# Shaping an antibody Fv against a streptococcal relaxase

A tyrosine, flanked in sequence by an isoleucine and a glutamate, presents its aromatic ring on the helical surface of our target, a truncated MobA family endonuclease relaxase from Streptococcus. The binder is an antibody Fv.

Target: MIELSNTNKQYQEIKDELVLEIAEIDMKLEETQEKIATLNKMVEVLINLKSEDHETRKLAKYDFAQMNMTESITLDRLNTDILKLQQELGNEINEYEEIARRQDSFVKIINTNKFTVLKFHENALLE

Starting design: VH: QVQLQESGPGLVKPSETLSLTCTVSGYIMFPYDAWNWIRQPFGKGLEWMGYIYGSGDTNFNPSLKNRVTISRDTSKNQFSLKLSSVTAADTAVYYCARLSPSGTFIYWGQGTTVTVSS VL: DIQMTQSPSSLSASVGDRVTITCRASQDIFNSVNWYQQKPGKAPKLLIYYASYLASGVPSRFSGSGSGTDYTFTISSLQPEDIATYFCQQSESLPITFGGGTKLEIK

Folding the sequences together gives this model.
Amino acid sequence: MIELSNTNKQYQEIKDELVLEIAEIDMKLEETQEKIATLNKMVEVLINLKSEDHETRKLAKYDFAQMNMTESITLDRLNTDILKLQQELGNEINEYEEIARRQDSFVKIINTNKFTVLKFHENALLE
Amino acid sequence: QVQLQESGPGLVKPSETLSLTCTVSGYIMFPYDAWNWIRQPFGKGLEWMGYIYGSGDTNFNPSLKNRVTISRDTSKNQFSLKLSSVTAADTAVYYCARLSPSGTFIYWGQGTTVTVSS
Amino acid sequence: DIQMTQSPSSLSASVGDRVTITCRASQDIFNSVNWYQQKPGKAPKLLIYYASYLASGVPSRFSGSGSGTDYTFTISSLQPEDIATYFCQQSESLPITFGGGTKLEIK
């Protein structure tokens, strides 16, 4: 009884660490991607406001108002911000893949010994 | 924006193969993400059918008895479902969805209704 | 397979009420439970992940708690827009399974 309870507690602690670490970076990725998508939409709106097609301009004017855009928003500023966010996304992708790779190794060990507590994950994973 | 969109025939005859495709836009199919098919018969709950990892590995619900195949085309950012030997019991709304490594379904398609009828 | 027994199957409550929905797993799921809201004709939307964490953009009136096999989802003050069906889902082991759902209506 005490042995099983301690094994479950150790499993829970390892699982909490793994799940919350990947969940945090996953949420950062989601937020960065949404910011980029919003800025790309703003770029599209600014371009379409100058379209020769009347229907394209009409939709662009509607979107401009719906997104609360102002005169201070320029293509140069948007493109600069998009570039910075793309660099941030690249760093977050690298972090995500590193975390996911470590967790895949932990999952394989846990599945092999479901109730066995993992010791010092880095040393156990280098093999 | 991240979007998942199901496409495919809405009507399938009994004994034939149901085939659906999910197109993923605005998101990278990472190797450790799982791309899922989930269905919901009318008036019933959700049933997980299976997934394919971005790496290509698959897992299927044993309740579907090897009728399920899931494949991917990473060059098109798509993954597909085939369900063989369908019956009226396979009539449902079919969703595609992303399962994160944390075990959550954040991104869902809007769903497509497939009716199995003669 | 891990069975998720969700209760109640339907619930009627007034605006401002505290609403509680439960899921019981057939075995320990170590907080690997998520809660979703589904409105008619729409895909489910994630509200709570890993038993108790609020998903991005979700109002704070939604919360989750529990451990082991017993998990609870709470709406602290019911709003008219909360009319929906709510599902729990476990991701501890394959096959992934969902609770049967709770249809929530406003009196």

Every structure and every effect on binding here is a computational prediction, not a measurement. Binder residues are marked VH or VL and numbered sequentially along each chain; unmarked residues belong to the target. Each design modifies the template, the best design so far.

## VL Asp28Leu/Tyr50Leu/Tyr53Met

Problem: Is this variant predicted to retain less affinity than the template?

Solution: Yes, far less. In the template, VL Tyr50 hydrogen-bonds to Gln12 and Asp16, VL Tyr53 rests on Leu20, and VL Asp28 grazes Asn8. Leucine cannot supply tyrosine's hydroxyl, a plausible cost, but the variant has no reliable modelled placement to confirm this.

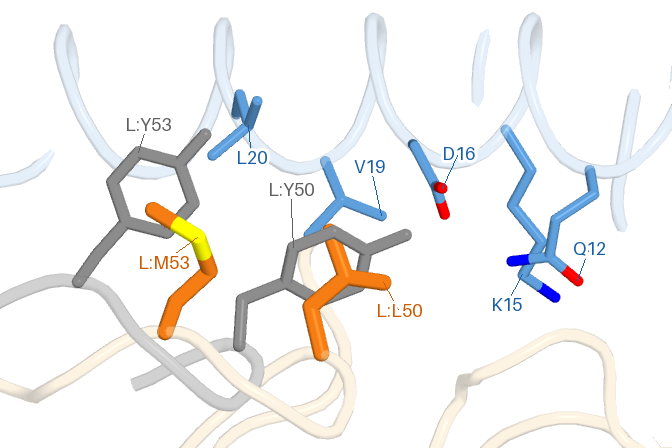
VL Tyr50Leu/Tyr53Met near Gln12, Asp16 and Leu20, with old side chains gray, new ones orange and target residues blue. Each close-up shows one of several predicted models, with close polar atoms joined by dashes; the text counts only contacts that most of the models share.

## VH Tyr32His/Ile106Arg and VL Tyr50Ser

Problem: These changes would impair predicted recognition. True?

Solution: True. They replace the VH Tyr32 ring lying against Ala100, Arg101 and Asp104, the marginal VH Ile106, and VL Tyr50. Serine is probably too short to reach the partners of VL Tyr50, though the binding geometry is uncertain.

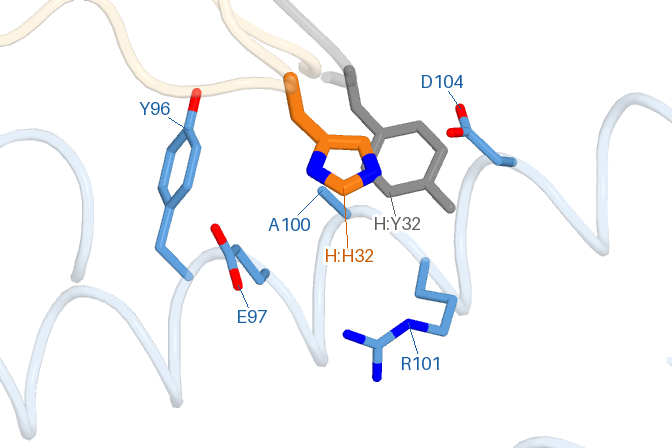
VH Tyr32His near Ala100, Arg101 and Asp104.

## VH Tyr32Arg

Problem: Is predicted binding gained or reduced?

Solution: Gained. The arginine, in CDR-H1, keeps tyrosine's contact with Ala100 and Asp104, leaves Arg101, and adds a salt bridge to Asp104. A long, positive side chain appears to suit this acidic spot. This design becomes the template.

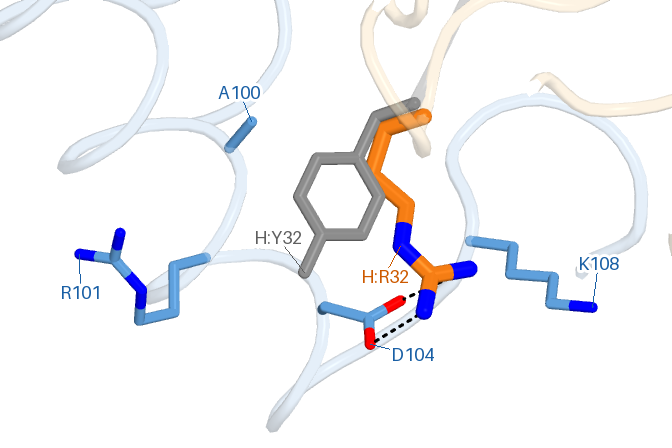
VH Tyr32Arg near Ala100, Arg101 and Asp104.

## VH Arg32Ala

Problem: Classify the predicted effect on binding as increased, decreased or unchanged.

Solution: Decreased. Alanine only brushes Tyr96 and Ala100, and the Asp104 salt bridge disappears. This suggests that arginine helps through its own reach and charge, beyond simply removing the ring.

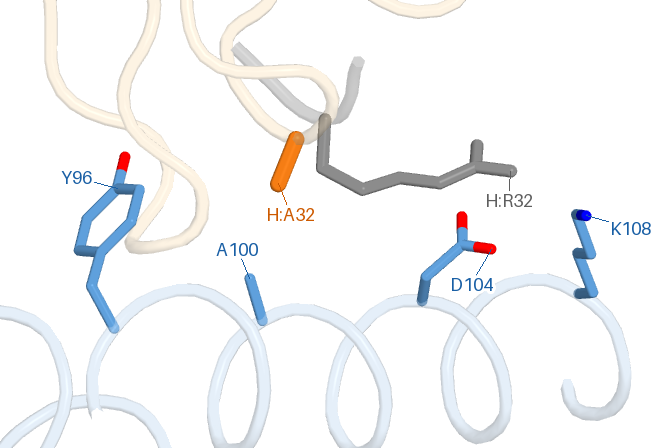
VH Arg32Ala near Tyr96, Ala100 and Asp104.

## VH Ser100His/Gly103Asn and VL Glu92Gln

Problem: Does this variant retain less predicted affinity?

Solution: Yes, much less. In the template, VH Ser100 hydrogen-bonds to Asp26, VH Gly103 skims Ile110, and VL Glu92 engages Tyr11 and Lys15. Neutral glutamine cannot keep the salt bridge to Lys15, and larger residues may crowd CDR-H3. Without a dependable model of the complex, both explanations remain tentative.

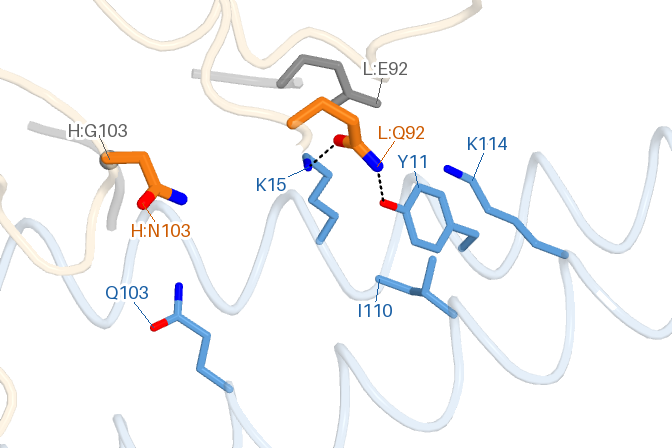
VL Glu92Gln and VH Gly103Asn near Tyr11, Lys15 and Ile110.

## VH Pro31Asp/Pro101Leu and VL Ala55Gln

Problem: These changes would impair predicted recognition. True?

Solution: Not true; it improves. VH Leu101 extends proline's contact with Ile22 and Tyr96 to Ile99 and Ala100, and forms backbone hydrogen bonds with Asp26 and Tyr96. VH Asp31 just reaches Glu97, while VL Gln55 has no lasting contact.

The Fv shifts, gaining hydrogen bonds to Gln33 and Glu34 but losing the VH Asp33 bond to Tyr96 and the VH Arg98 bridge to Asp26. Better filling of a hydrophobic patch is plausible, although leucine's share is not isolated. This design becomes the template.

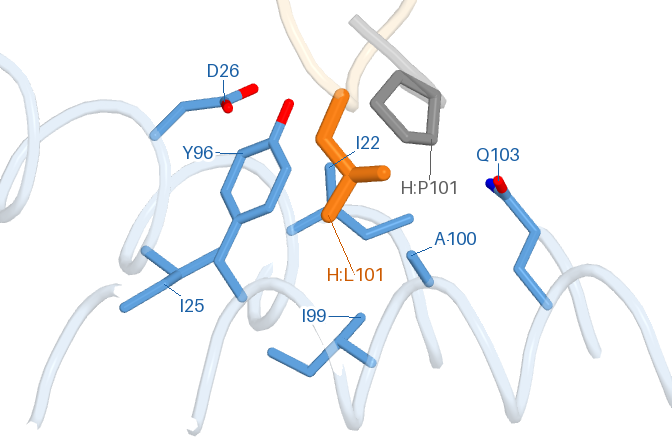
VH Pro101Leu near Ile22, Tyr96, Ile99 and Ala100.

## VH Ser102Thr/Ile106Lys and VL Tyr53Lys

Problem: Is predicted binding gained or reduced?

Solution: Neither; it is about the same. VH Lys106 forms salt bridges with Asp26 and Glu30, and VH Arg98 regains Asp26. However, VH Thr102 trades serine's Asp26 hydrogen bonds for contact with Ile22, and VL Lys53 loosens the hold on Leu20. Gains and losses may cancel, and the template stays.

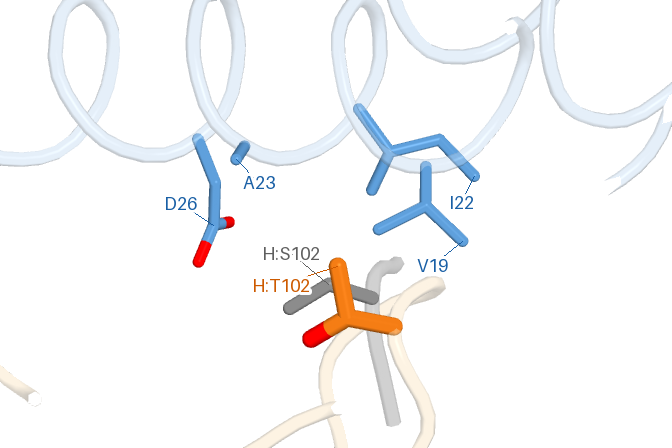
VH Ser102Thr near Ile22 and Asp26.

## VH Ser102Thr/Ile106Lys and VL Asn31Gly

Problem: Is the modelled binding increased, decreased or unchanged?

Solution: Essentially unchanged. VH Thr102 leaves Asp26 for Ile22 and Ala23, VH Lys106 pairs with Glu30, and VL Gly31 drops faint contacts with Gln12 and Asp16. Even with VL Tyr53 intact, a new salt bridge brings no net benefit, so the template stays.

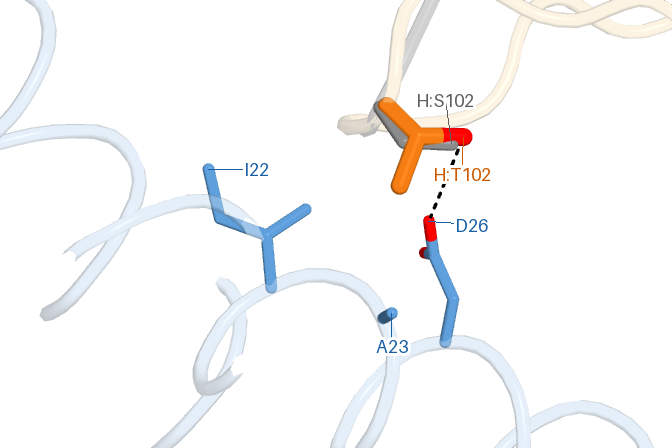
VH Ser102Thr near Ile22, Ala23 and Asp26.

## VH Phe30Leu/Ser100Phe and VL Phe30Tyr

Problem: Is this variant expected to retain less affinity?

Solution: Yes, far less. VH Leu30 keeps Leu29 and Ile93 but loses Tyr96. VH Phe100 presses a nonpolar ring against charged Asp26, and VL Tyr30 no longer lies against Asn8 and Gln12. The Fv shifts, and any of these changes could contribute.

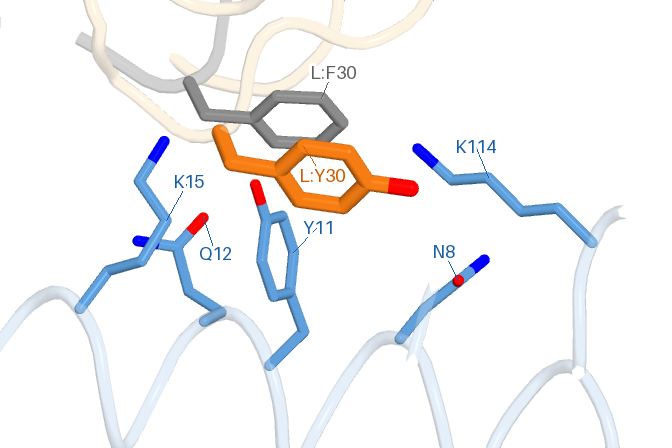
VL Phe30Tyr near Asn8, Tyr11, Gln12 and Lys15.

## VL Phe30Ile/Tyr49Phe/Tyr53Ser

Problem: These changes would impair predicted recognition. True?

Solution: True, and severely. VL Ile30 makes only glancing contacts where phenylalanine covered Asn8, Tyr11, Gln12 and Lys15, and VL Ser53 abandons Leu20. VL Phe49 adds Val19 to its Ala23 contact, and salt bridges appear elsewhere, but these apparently cannot replace the lost aromatic surface.

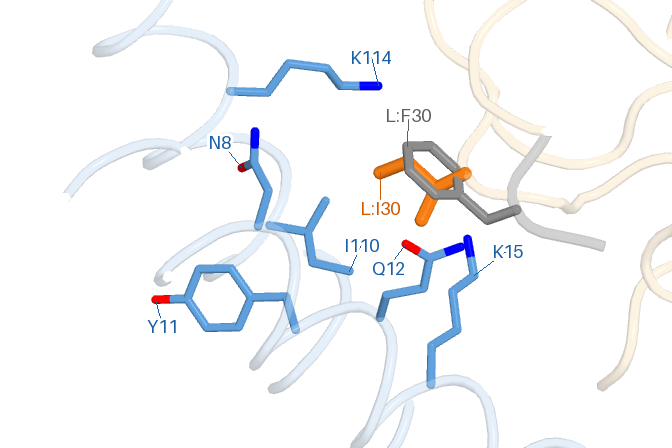
VL Phe30Ile near Asn8, Tyr11, Gln12 and Lys15.

## VH Arg32Tyr/Ser102Lys and VL Tyr50Met

Problem: Is predicted binding gained or reduced?

Solution: Greatly reduced. The changes remove the side chains that bond to Asp104, to Asp26, and to Gln12 and Asp16, respectively. Losing such widely spaced anchors may explain the result, but the new contacts cannot be modelled reliably.

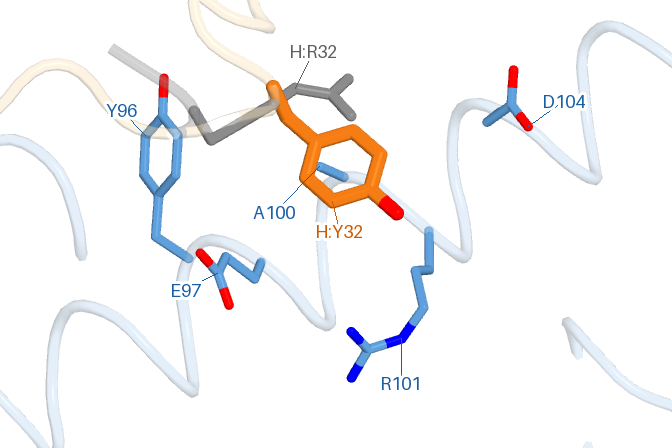
VH Arg32Tyr near Tyr96, Glu97, Ala100 and Asp104.

## VH Arg32Phe and VL Ile29Leu/Tyr49Arg

Problem: Classify the expected effect on binding as increased, decreased or unchanged.

Solution: Sharply decreased. VH Phe32 still meets Tyr96 and Glu97 but loses Ala100 and the Asp104 bridge. VL Arg49 weakens the Ala23 contact, while VL Leu29 remains peripheral. The result fits a preference for arginine at VH 32 without isolating it.

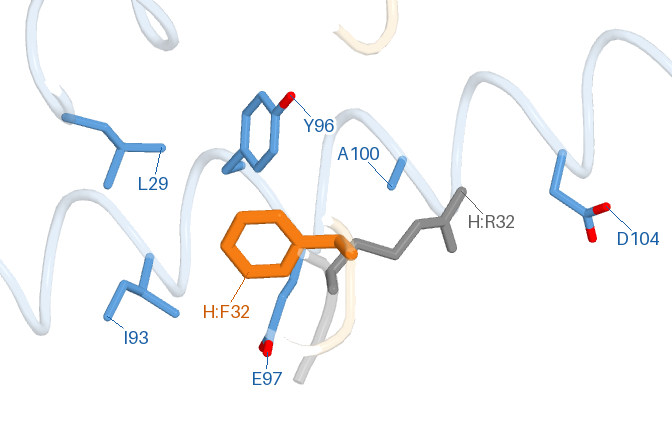
VH Arg32Phe near Tyr96, Glu97, Ala100 and Asp104.

## VH Arg98Gln/Ser102Tyr and VL Tyr50Ile

Problem: Does this variant retain less computed affinity?

Solution: Yes, much less. VH Gln98 lacks the charge that paired with Glu30, VH Tyr102 puts bulk where serine bonded to Asp26, and VL Ile50 offers Gln12 and Asp16 no polar group. No credible arrangement emerges, so the cause is unresolved.

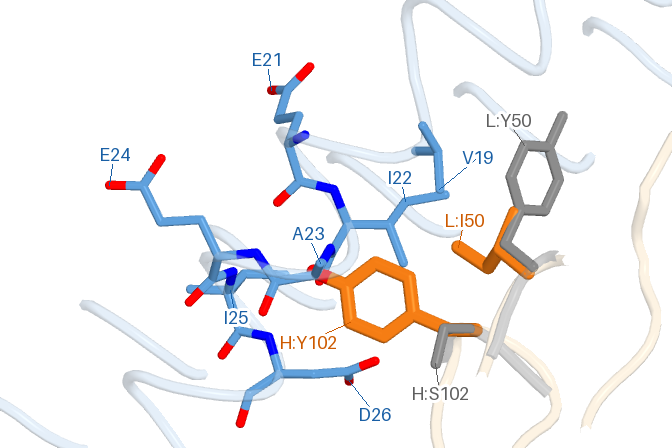
VL Tyr50Ile and VH Ser102Tyr, overlaid on the template's pose, near Val19, Ile22 and Asp26.

## VH Arg32Tyr/Arg98Trp and VL Tyr50Lys

Problem: These changes would impair predicted recognition. True?

Solution: True, by a wide margin. Neutral rings replace the arginines paired with Asp104 and Glu30. VL Lys50 could in principle pair with Asp16, but lacks the ring that covered Lys15 and Val19. The Fv's position is too uncertain to check this.

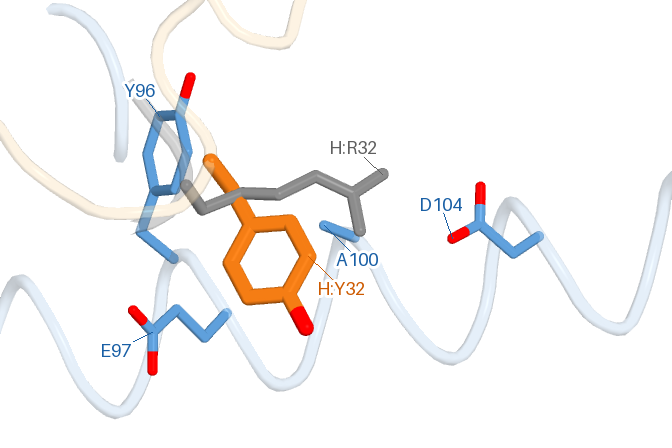
VH Arg32Tyr, overlaid on the template's pose, near Tyr96, Ala100 and Asp104.

## VH Asp33Thr/Ser100Thr/Ser102Thr

Problem: Is predicted binding gained or reduced?

Solution: Gained. VH Thr33 settles against Tyr96, where aspartate had no stable contact. VH Thr102 leaves Asp26 for Val19 and Ile22, and VH Thr100 remains marginal. CDR-H1 gains backbone hydrogen bonds with Tyr96 and Glu97, while VH Val2 releases Glu34.

Threonine's methyl group may suit these partly nonpolar surfaces. Still, VH Thr102 brought no net gain in earlier combinations, and no single change can take the credit. This design becomes the template.

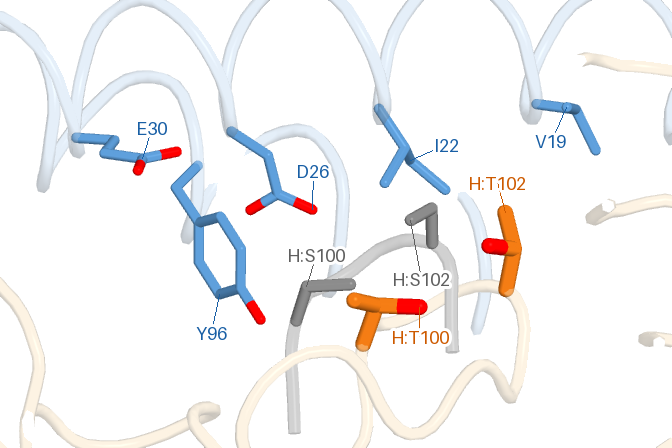
VH Ser100Thr/Ser102Thr near Val19, Ile22 and Asp26.

## VH Thr33Val/Arg98Phe and VL Phe30Glu

Problem: Is the modelled binding increased, decreased or unchanged?

Solution: Greatly decreased. In the template, VH Thr33 touches Tyr96, VH Arg98 bonds to Asp26 and Tyr96, and VL Phe30 covers the Tyr11 region. Losing the arginine's charge and the phenylalanine's ring probably matters, although there is no trustworthy structure to show it.

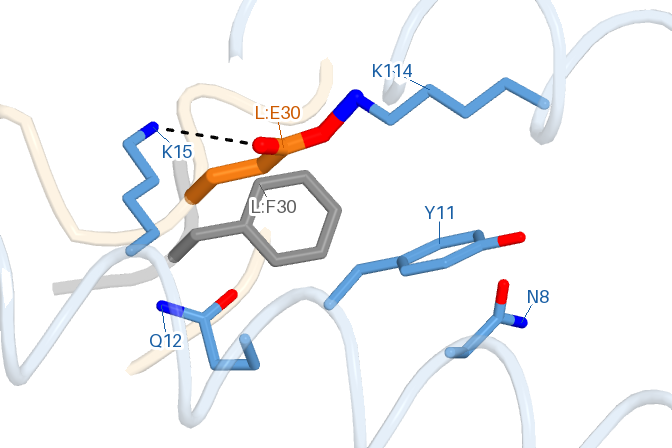
VL Phe30Glu near Asn8, Tyr11, Gln12 and Lys15.

## What the predictions favor

The best design carries VH Pro31Asp/Tyr32Arg/Asp33Thr/Ser100Thr/Pro101Leu/Ser102Thr and VL Ala55Gln. It is predicted to bind far better than the start, with a confidently modelled interface.

Final design: VH: QVQLQESGPGLVKPSETLSLTCTVSGYIMFDRTAWNWIRQPFGKGLEWMGYIYGSGDTNFNPSLKNRVTISRDTSKNQFSLKLSSVTAADTAVYYCARLTLTGTFIYWGQGTTVTVSS VL: DIQMTQSPSSLSASVGDRVTITCRASQDIFNSVNWYQQKPGKAPKLLIYYASYLQSGVPSRFSGSGSGTDYTFTISSLQPEDIATYFCQQSESLPITFGGGTKLEIK

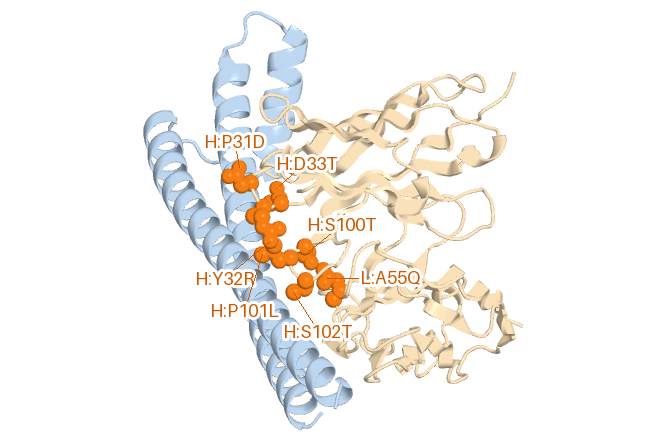
The final complex, with the target pale blue, the binder pale orange and side chains that differ from the start as orange spheres.

The predictions favor nonpolar contact around Tyr96 and Ile22, supplied by an aromatic VH Phe30, an aliphatic VH Leu101 and small threonines at VH 33 and 102. Around this patch they favor complementary charges: VH Arg32 for Asp104, VH Arg98 for Asp26 and VL Glu92 for Lys15. Along the stretch from Asn8 to Leu20, they favor the rings of VL Phe30, Tyr53 and especially Tyr50, which also hydrogen-bonds to Gln12 and Asp16.

Avoid removing those charges, replacing VL Phe30 or Tyr50, or adding bulky side chains at VH 100 and 102. Only the preference at VH 32 rests on single changes; the rest is inferred from combinations.